# Edits to a minibinder against a Streptomyces glyoxalase-like protein

The target was a glyoxalase-like domain-containing protein from Streptomyces.

Target sequence: MVIESPDPVALGAFWSAVLESSIDSGTDGVVIRFGQHREQLLYIIEGSGRHSRGHEPFMCVTAADATLDEEVDRLVKLGAVVIKRKWNVNRELNVGFALMADTEGNCFQVLSSNEEVQAAERMLESESW

Starting binder sequence: SDFHIMYFGPKEIPQLIEEAKKIDNPYVQKALKDLEEAIKKLEEADSEENREEKSEALQDAIAAAWSTREFRNIVLQ

Computed backbone of the complex, before any changes:
Amino acid sequence: MVIESPDPVALGAFWSAVLESSIDSGTDGVVIRFGQHREQLLYIIEGSGRHSRGHEPFMCVTAADATLDEEVDRLVKLGAVVIKRKWNVNRELNVGFALMADTEGNCFQVLSSNEEVQAAERMLESESW
Amino acid sequence: SDFHIMYFGPKEIPQLIEEAKKIDNPYVQKALKDLEEAIKKLEEADSEENREEKSEALQDAIAAAWSTREFRNIVLQ
Repeated sequence: MVIESPDPVALGAFWSAVLESSIDSGTDGVVIRFGQHREQLLYIIEGSGRHSRGHEPFMCVTAADATLDEEVDRLVKLGAVVIKRKWNVNRELNVGFALMADTEGNCFQVLSSNEEVQAAERMLESESW
Repeated sequence: SDFHIMYFGPKEIPQLIEEAKKIDNPYVQKALKDLEEAIKKLEEADSEENREEKSEALQDAIAAAWSTREFRNIVLQ
């Protein structure tokens, strides 16, 4: 995963805080190692920043142990901006996403937790009786 | 807190669609249909403004797909 940034150190500090993960130096930027077993990499490299298109490539983030609303509140306190929230519902269940922008205007989604999705699926199955 | 980042680029979406077509779940199949339609509309975009509108439909379709546990299981394991 690669993001171009006019200030990789500053953007890296934001994403390091979001992902609760350490940041390492790279040749032209920084790298954040994250994931349950530190298997995922986010590279932030020096560049002009092409967030003018806003939505591509598209990144989705989910927290295993936080609800969508809890995670959105945390990210706003870290400096992210909520663009919109949308429920992906036939049933008015707490399943959906928030479209957010990082500190440089790069868009990403925050998704309902896996537990929220499981709960919504159990309710739909019960209602189909 | 554990975090998962799923990257939805042009290379990842076709693979996800092929795996998800095998899932016998009407919500997954609805999400796939919407995702395929959104991709087609984005490919047909002819301006920066039109592309942003089509990108919104793609965001909605991606979120709809992630609303099912079976679709998440393809990626998040």

All structures were predicted, and every change in binding was estimated from them by a computational model rather than measured.

## Ile62 to Arg

Changing binder Ile62 to Arg gave a mutant that ranked worse than the starting design, the initial reference. From helix 3, the isoleucine had rested against target Phe58, whereas the mutant could not be placed reliably on the target. A long, charged side chain probably suited this nonpolar patch poorly.

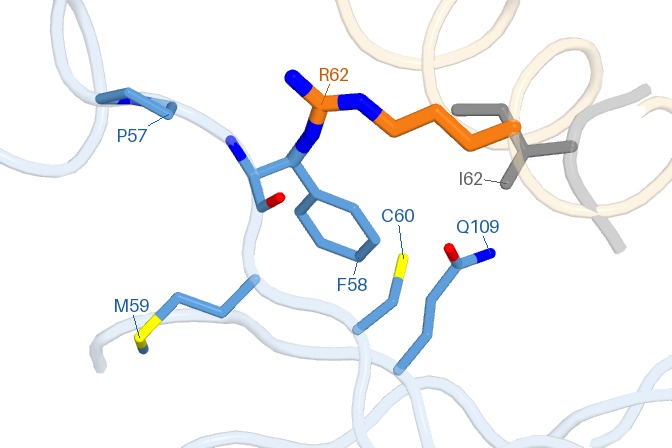
Binder Ile62 (gray) to Arg (orange), with target residues including Phe58, Cys60 and Gln109 in blue. Only one of the repeated predictions is pictured each time, with dashes for its possible hydrogen bonds; the text counts only contacts that most of the models share.

## Thr68 to Val

The binder loop edit Thr68 to Val was expected to reduce affinity. Threonine had only grazed target Val117 and Glu121, yet the mutant had no dependable binding mode. Such marginal contacts did not explain the result, and the edit was dropped.

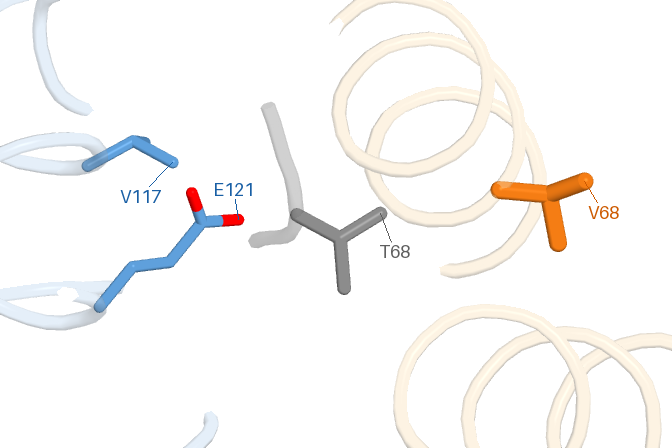
Thr68 to Val, superimposed on the reference pose, with target Val117 and Glu121.

## Leu42 to Lys

With Leu42 changed to Lys in binder helix 2, the ranking was essentially unchanged. Leucine had scarcely reached target Glu56, and lysine formed a salt bridge with it. Meanwhile the binder's own Glu56 lost its salt bridge to target Lys84, so the two changes may have cancelled. The reference was retained.

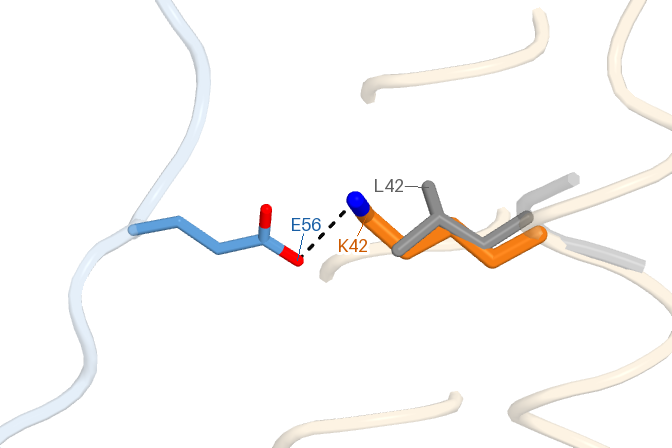
Leu42 to Lys beside target Glu56.

## Met6 to Glu

Replacing Met6 with Glu in the binder's strand left predicted affinity about level, and the edit was not kept. Methionine's packing against target Cys60 and Thr62 disappeared, but the main-chain hydrogen bond with Cys60 survived. This position seemed to contribute mainly through strand pairing, which either residue could provide.

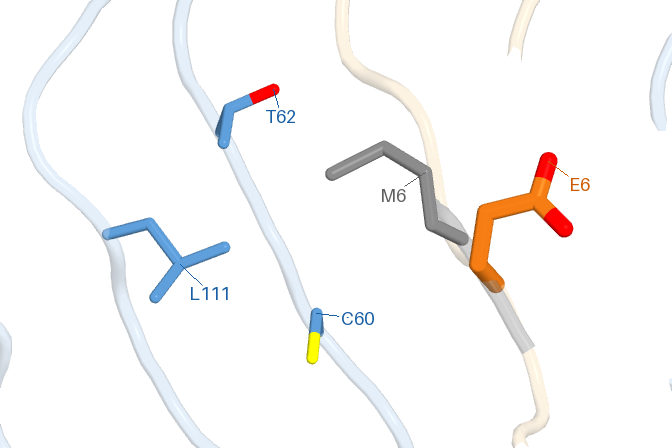
Met6 to Glu with target Cys60, Thr62 and Leu111.

## Arg72 to Tyr

Arg72 to Tyr, in binder helix 4, produced a poorer predicted binder. Arginine had donated a hydrogen bond to the backbone of target Ser112 and lain against Val117. No trustworthy complex emerged with tyrosine, whose rigid ring presumably could not match arginine's reach and bonding geometry.

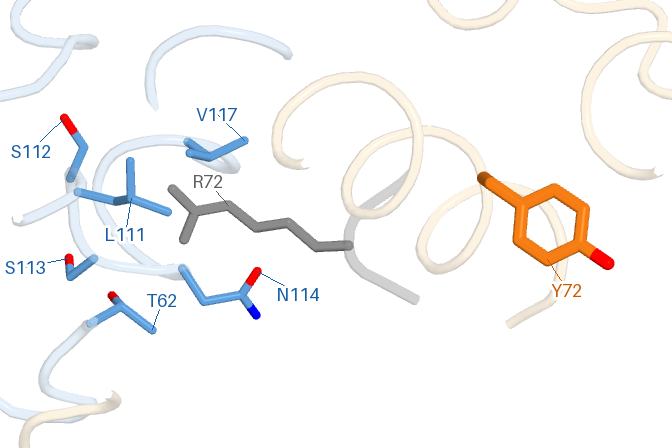
Arg72 to Tyr, overlaid on the reference pose, near target Ser112, Asn114 and Val117.

## Glu48 to His and Arg72 to Leu

A mutant combining binder Glu48 to His with Arg72 to Leu was inferior by the score, and its placement was uncertain. Glu48, in helix 3, had made no lasting contact with the target, while a leucine side chain could not supply Arg72's hydrogen bond to target Ser112. Position 72 was the likelier cause, although the edits were not separated.

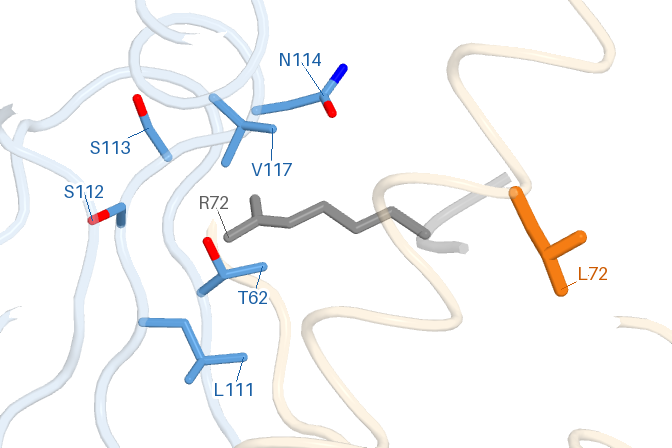
Arg72 to Leu, set on the reference pose, near target Ser112, Asn114 and Val117.

## Phe8 to Met

The modelled interface improved when binder Phe8, just past the strand, became Met. The residue kept its main-chain hydrogen bond with target Phe58 but stopped packing against it, as did binder Ile62. Binder Tyr7 and Pro10 met Phe58 instead, and binder Glu52 reached target His55. The flexible methionine may have let its neighbours settle around the target's ring. This mutant became the reference.

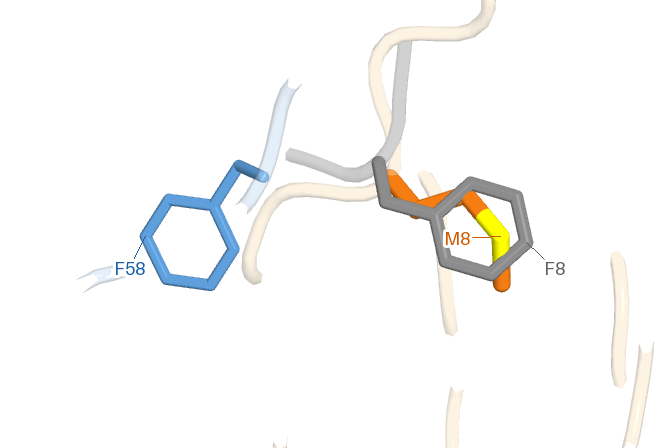
Phe8 to Met next to target Phe58.

## Ser67 to Arg

Ser67 to Arg, in binder helix 3, was expected to enhance affinity and was carried forward. Both residues leaned on target Val95, so the differences lay elsewhere. Binder Ile62 gained packing with target Cys60 and Leu111, and binder Trp66 with target Thr62, while packing against target Lys86, Val89 and Gln118 was lost. The benefit may have come from a reseating of the helix.

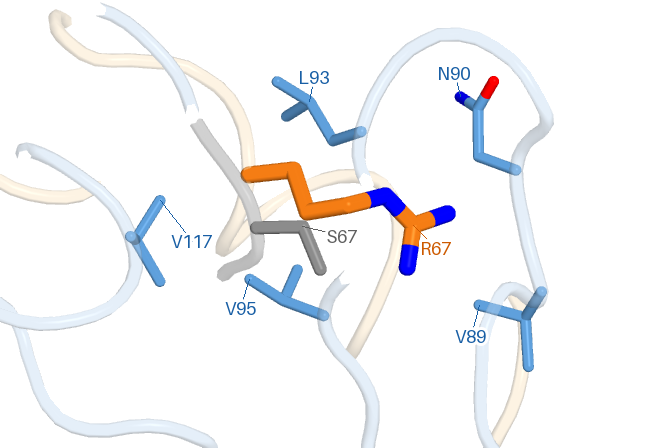
Ser67 to Arg among target Val89, Asn90, Leu93 and Val95.

## Ile5 to Leu

The binder strand edit Ile5 to Leu ranked worse than the new reference. Isoleucine had nestled among target Leu19, Phe34, Met59 and Val61, with its backbone hydrogen-bonded to Gln40. Leucine traded Leu19 and Val61 for target Met1 and Leu42 and lost that bond, and binder Ile62 gave up its recent contacts. Despite hydrogen bonds gained by helix 4, the fit appeared to favor isoleucine, whose beta-branched shape also suits a strand.

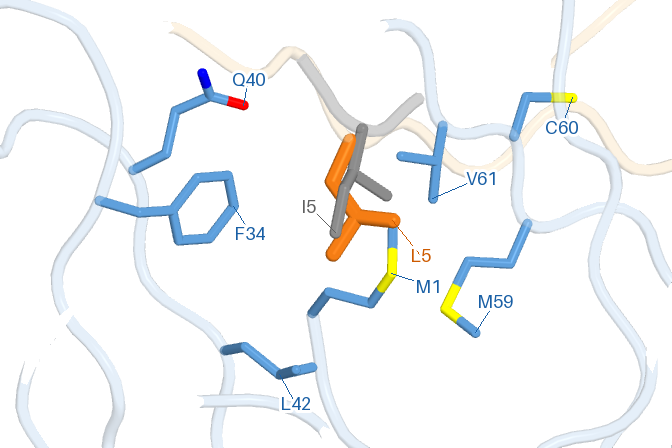
Ile5 to Leu with target Met1, Phe34, Gln40, Leu42, Met59 and Val61.

## Tyr7 to Phe and Leu58 to Gln

When binder Tyr7 to Phe was paired with Leu58 to Gln, the modelled interface deteriorated sharply. Phe7 still touched target Met1 but exchanged target Phe58 for Pro57. In helix 3, Leu58 had also covered Phe58, whereas glutamine only brushed target Gly54. The binder shifted, and its Ile5 and Met8 lost their backbone hydrogen bonds to the target. Uncovering Phe58 may have unsettled the strand, but neither edit could be blamed alone.

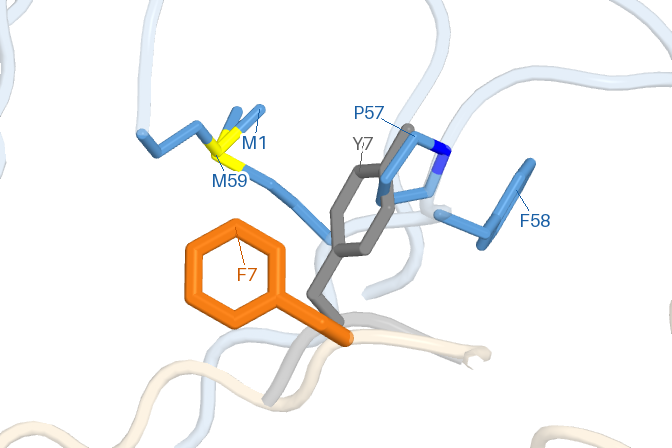
Tyr7 to Phe with target Met1, Pro57, Phe58 and Met59.

## Tyr7 to Asn and Arg67 to Asp

Together, binder Tyr7 to Asn and Arg67 to Asp gave a better predicted binder, which became the reference. Asn7 kept tyrosine's contact with target Met1 but not with Phe58. Where arginine had rested on target Val95, Asp67 accepted hydrogen bonds from target Ser112 and the Gly96 backbone, a role well suited to a short carboxylate. Binder Phe3 also gained a backbone hydrogen bond to target Gln40, though binder Arg72 lost a salt bridge with target Glu121. This comparison could not apportion the gain between the edits.

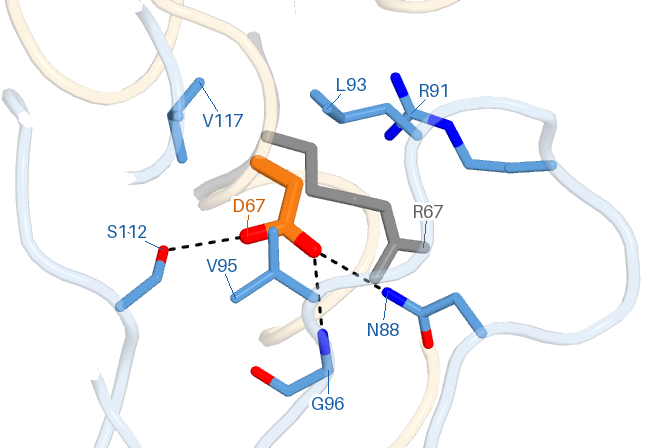
Arg67 to Asp near target Leu93, Val95, Gly96 and Ser112.

## Thr68 to Glu

Binder Thr68 to Glu was superior by the score and entered the reference. Threonine by now lay at the fringe of target Arg91, and glutamate turned that proximity into a salt bridge. Its extra length and negative charge, both absent from the valine tried earlier, plausibly accounted for the gain.

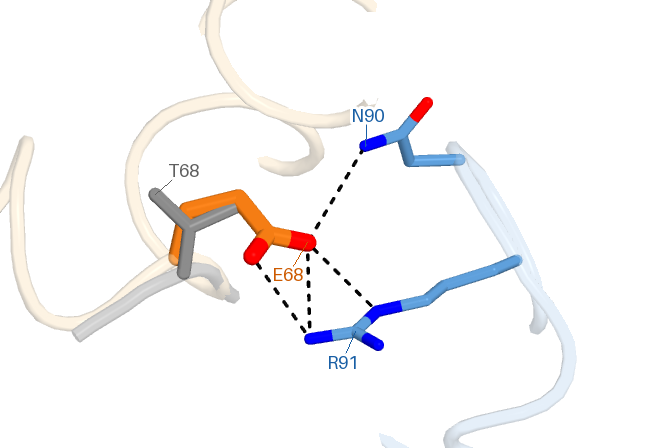
Thr68 to Glu beside target Asn90 and Arg91.

## Phe3 to His and Asp60 to Asn

The binder edits Phe3 to His and Asp60 to Asn were jointly expected to reduce affinity. In the N-terminal loop, histidine stayed against target Leu19 and Ala64 and bonded to the Val18 backbone, but lacked Phe3's contacts with Glu20, Phe34 and Gln40. In helix 3, a salt bridge with target Lys86 gave way to a hydrogen bond and packing. Less nonpolar surface, the missing charge or both could have been responsible, and neither edit was kept.

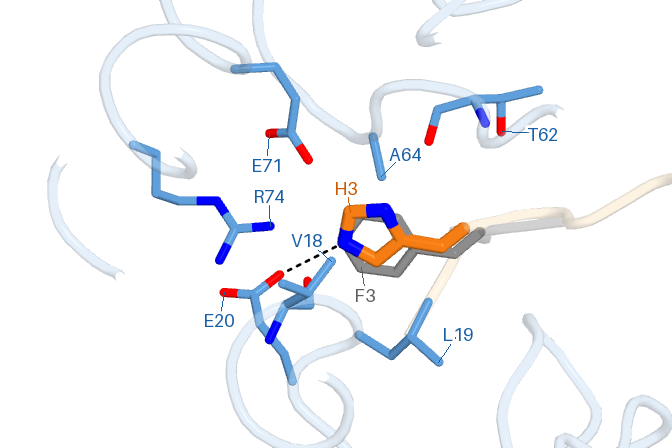
Phe3 to His with target Val18, Leu19, Glu20 and Ala64.

## Arg72 to Asn

The mutant carrying Arg72 to Asn ranked far worse. In the reference, this binder arginine hydrogen-bonded to both the backbone and side chain of target Ser112 and lay along Asn114 and Val117. With asparagine, no convincing arrangement was found. Polarity alone seemed insufficient without arginine's length or charge.

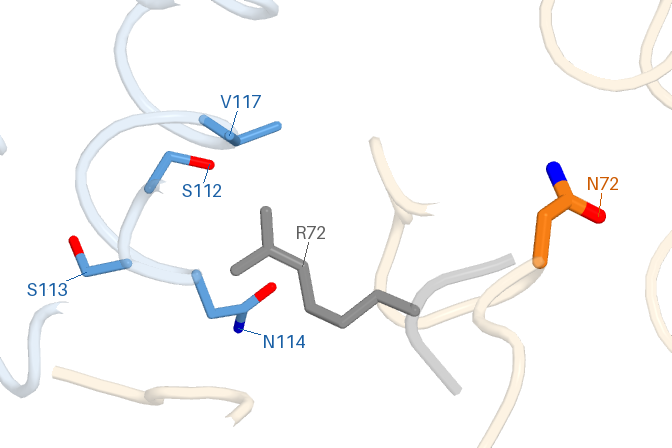
Arg72 to Asn, aligned to the reference pose, with target Ser112, Ser113, Asn114 and Val117.

## Ala63 to Leu

Enlarging Ala63 to Leu in binder helix 3 made a poorer predicted binder. Alanine had touched only target Phe97, and leucine added Asn88, Val95 and Gly96. Contacts along the strand also rearranged, with binder His4 losing its packing on target Gln40 and a hydrogen bond to Thr62. The added bulk may have disturbed the helix's seating, though the mixed gains and losses left the cause unclear.

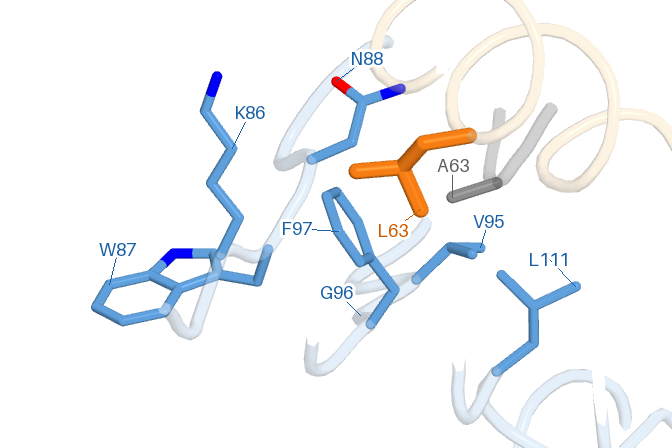
Ala63 to Leu among target Asn88, Val95, Gly96 and Phe97.

## Asn7 to Tyr

Reverting binder Asn7 to Tyr was expected to reduce affinity greatly. Asparagine had contacted only target Met1, while tyrosine also reached Phe58 and Met59. However, binder Ile5 lost packing with target Trp15, and binder Trp66 with target Ser112. This single edit showed that Asn7 mattered in this background, perhaps because the large ring hindered close fitting elsewhere.

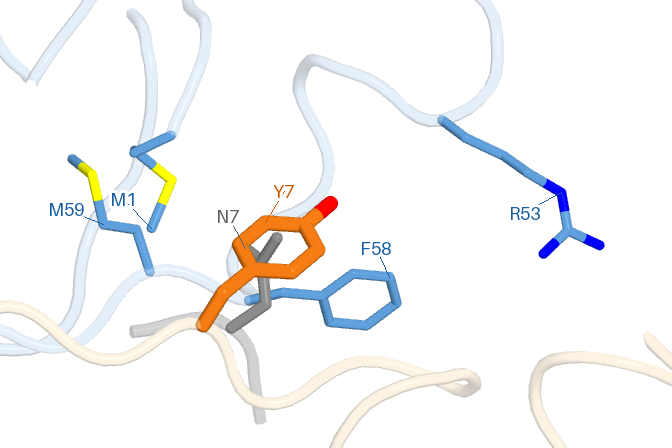
Asn7 to Tyr with target Met1, Arg53, Phe58 and Met59.

## The final design: Tyr7 to Asn, Phe8 to Met, Ser67 to Asp and Thr68 to Glu

The best design was the reference established by Thr68 to Glu. It ranked far better than the start, and its interface was predicted with confidence.

Final binder sequence: SDFHIMNMGPKEIPQLIEEAKKIDNPYVQKALKDLEEAIKKLEEADSEENREEKSEALQDAIAAAWDEREFRNIVLQ

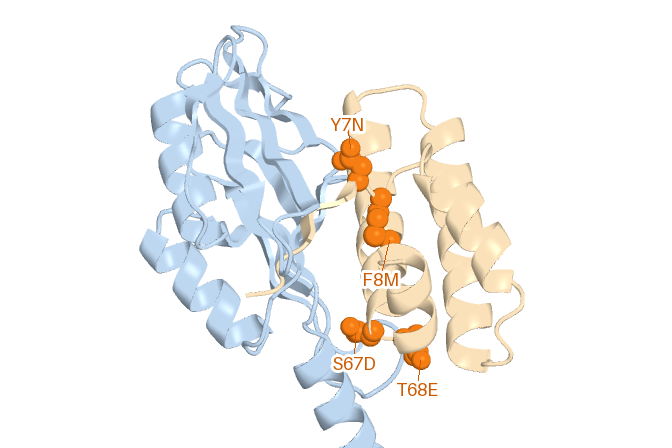
The final complex, with the target pale blue, the binder pale orange and side chains differing from the start as orange spheres.

## What the predictions favored

The predictions favored a binder strand and adjoining loop paired, backbone to backbone, with target Phe58, Cys60 and Thr62. Binder position 5 preferred beta-branched isoleucine in its hydrophobic pocket, while position 6 tolerated glutamate. Small, polar Asn7 and flexible Met8 were preferred to the original aromatics. Binder Phe3 and Leu58 supplied nonpolar packing and Asp60 a salt bridge, although these were tested only in paired edits.

On the binder's helical side, the favored pattern was a hydrophobe at 62, a small residue at 63, an acid at 68 facing target Arg91, and arginine at 72 reaching target Ser112. Binder Asp67 added hydrogen bonds, though its own contribution was not isolated. The predictions argued against arginine at 62, valine at 68, any tested replacement of Arg72, and extra bulk at 7 or 63, where touching more of the target still gave a poorer predicted binder.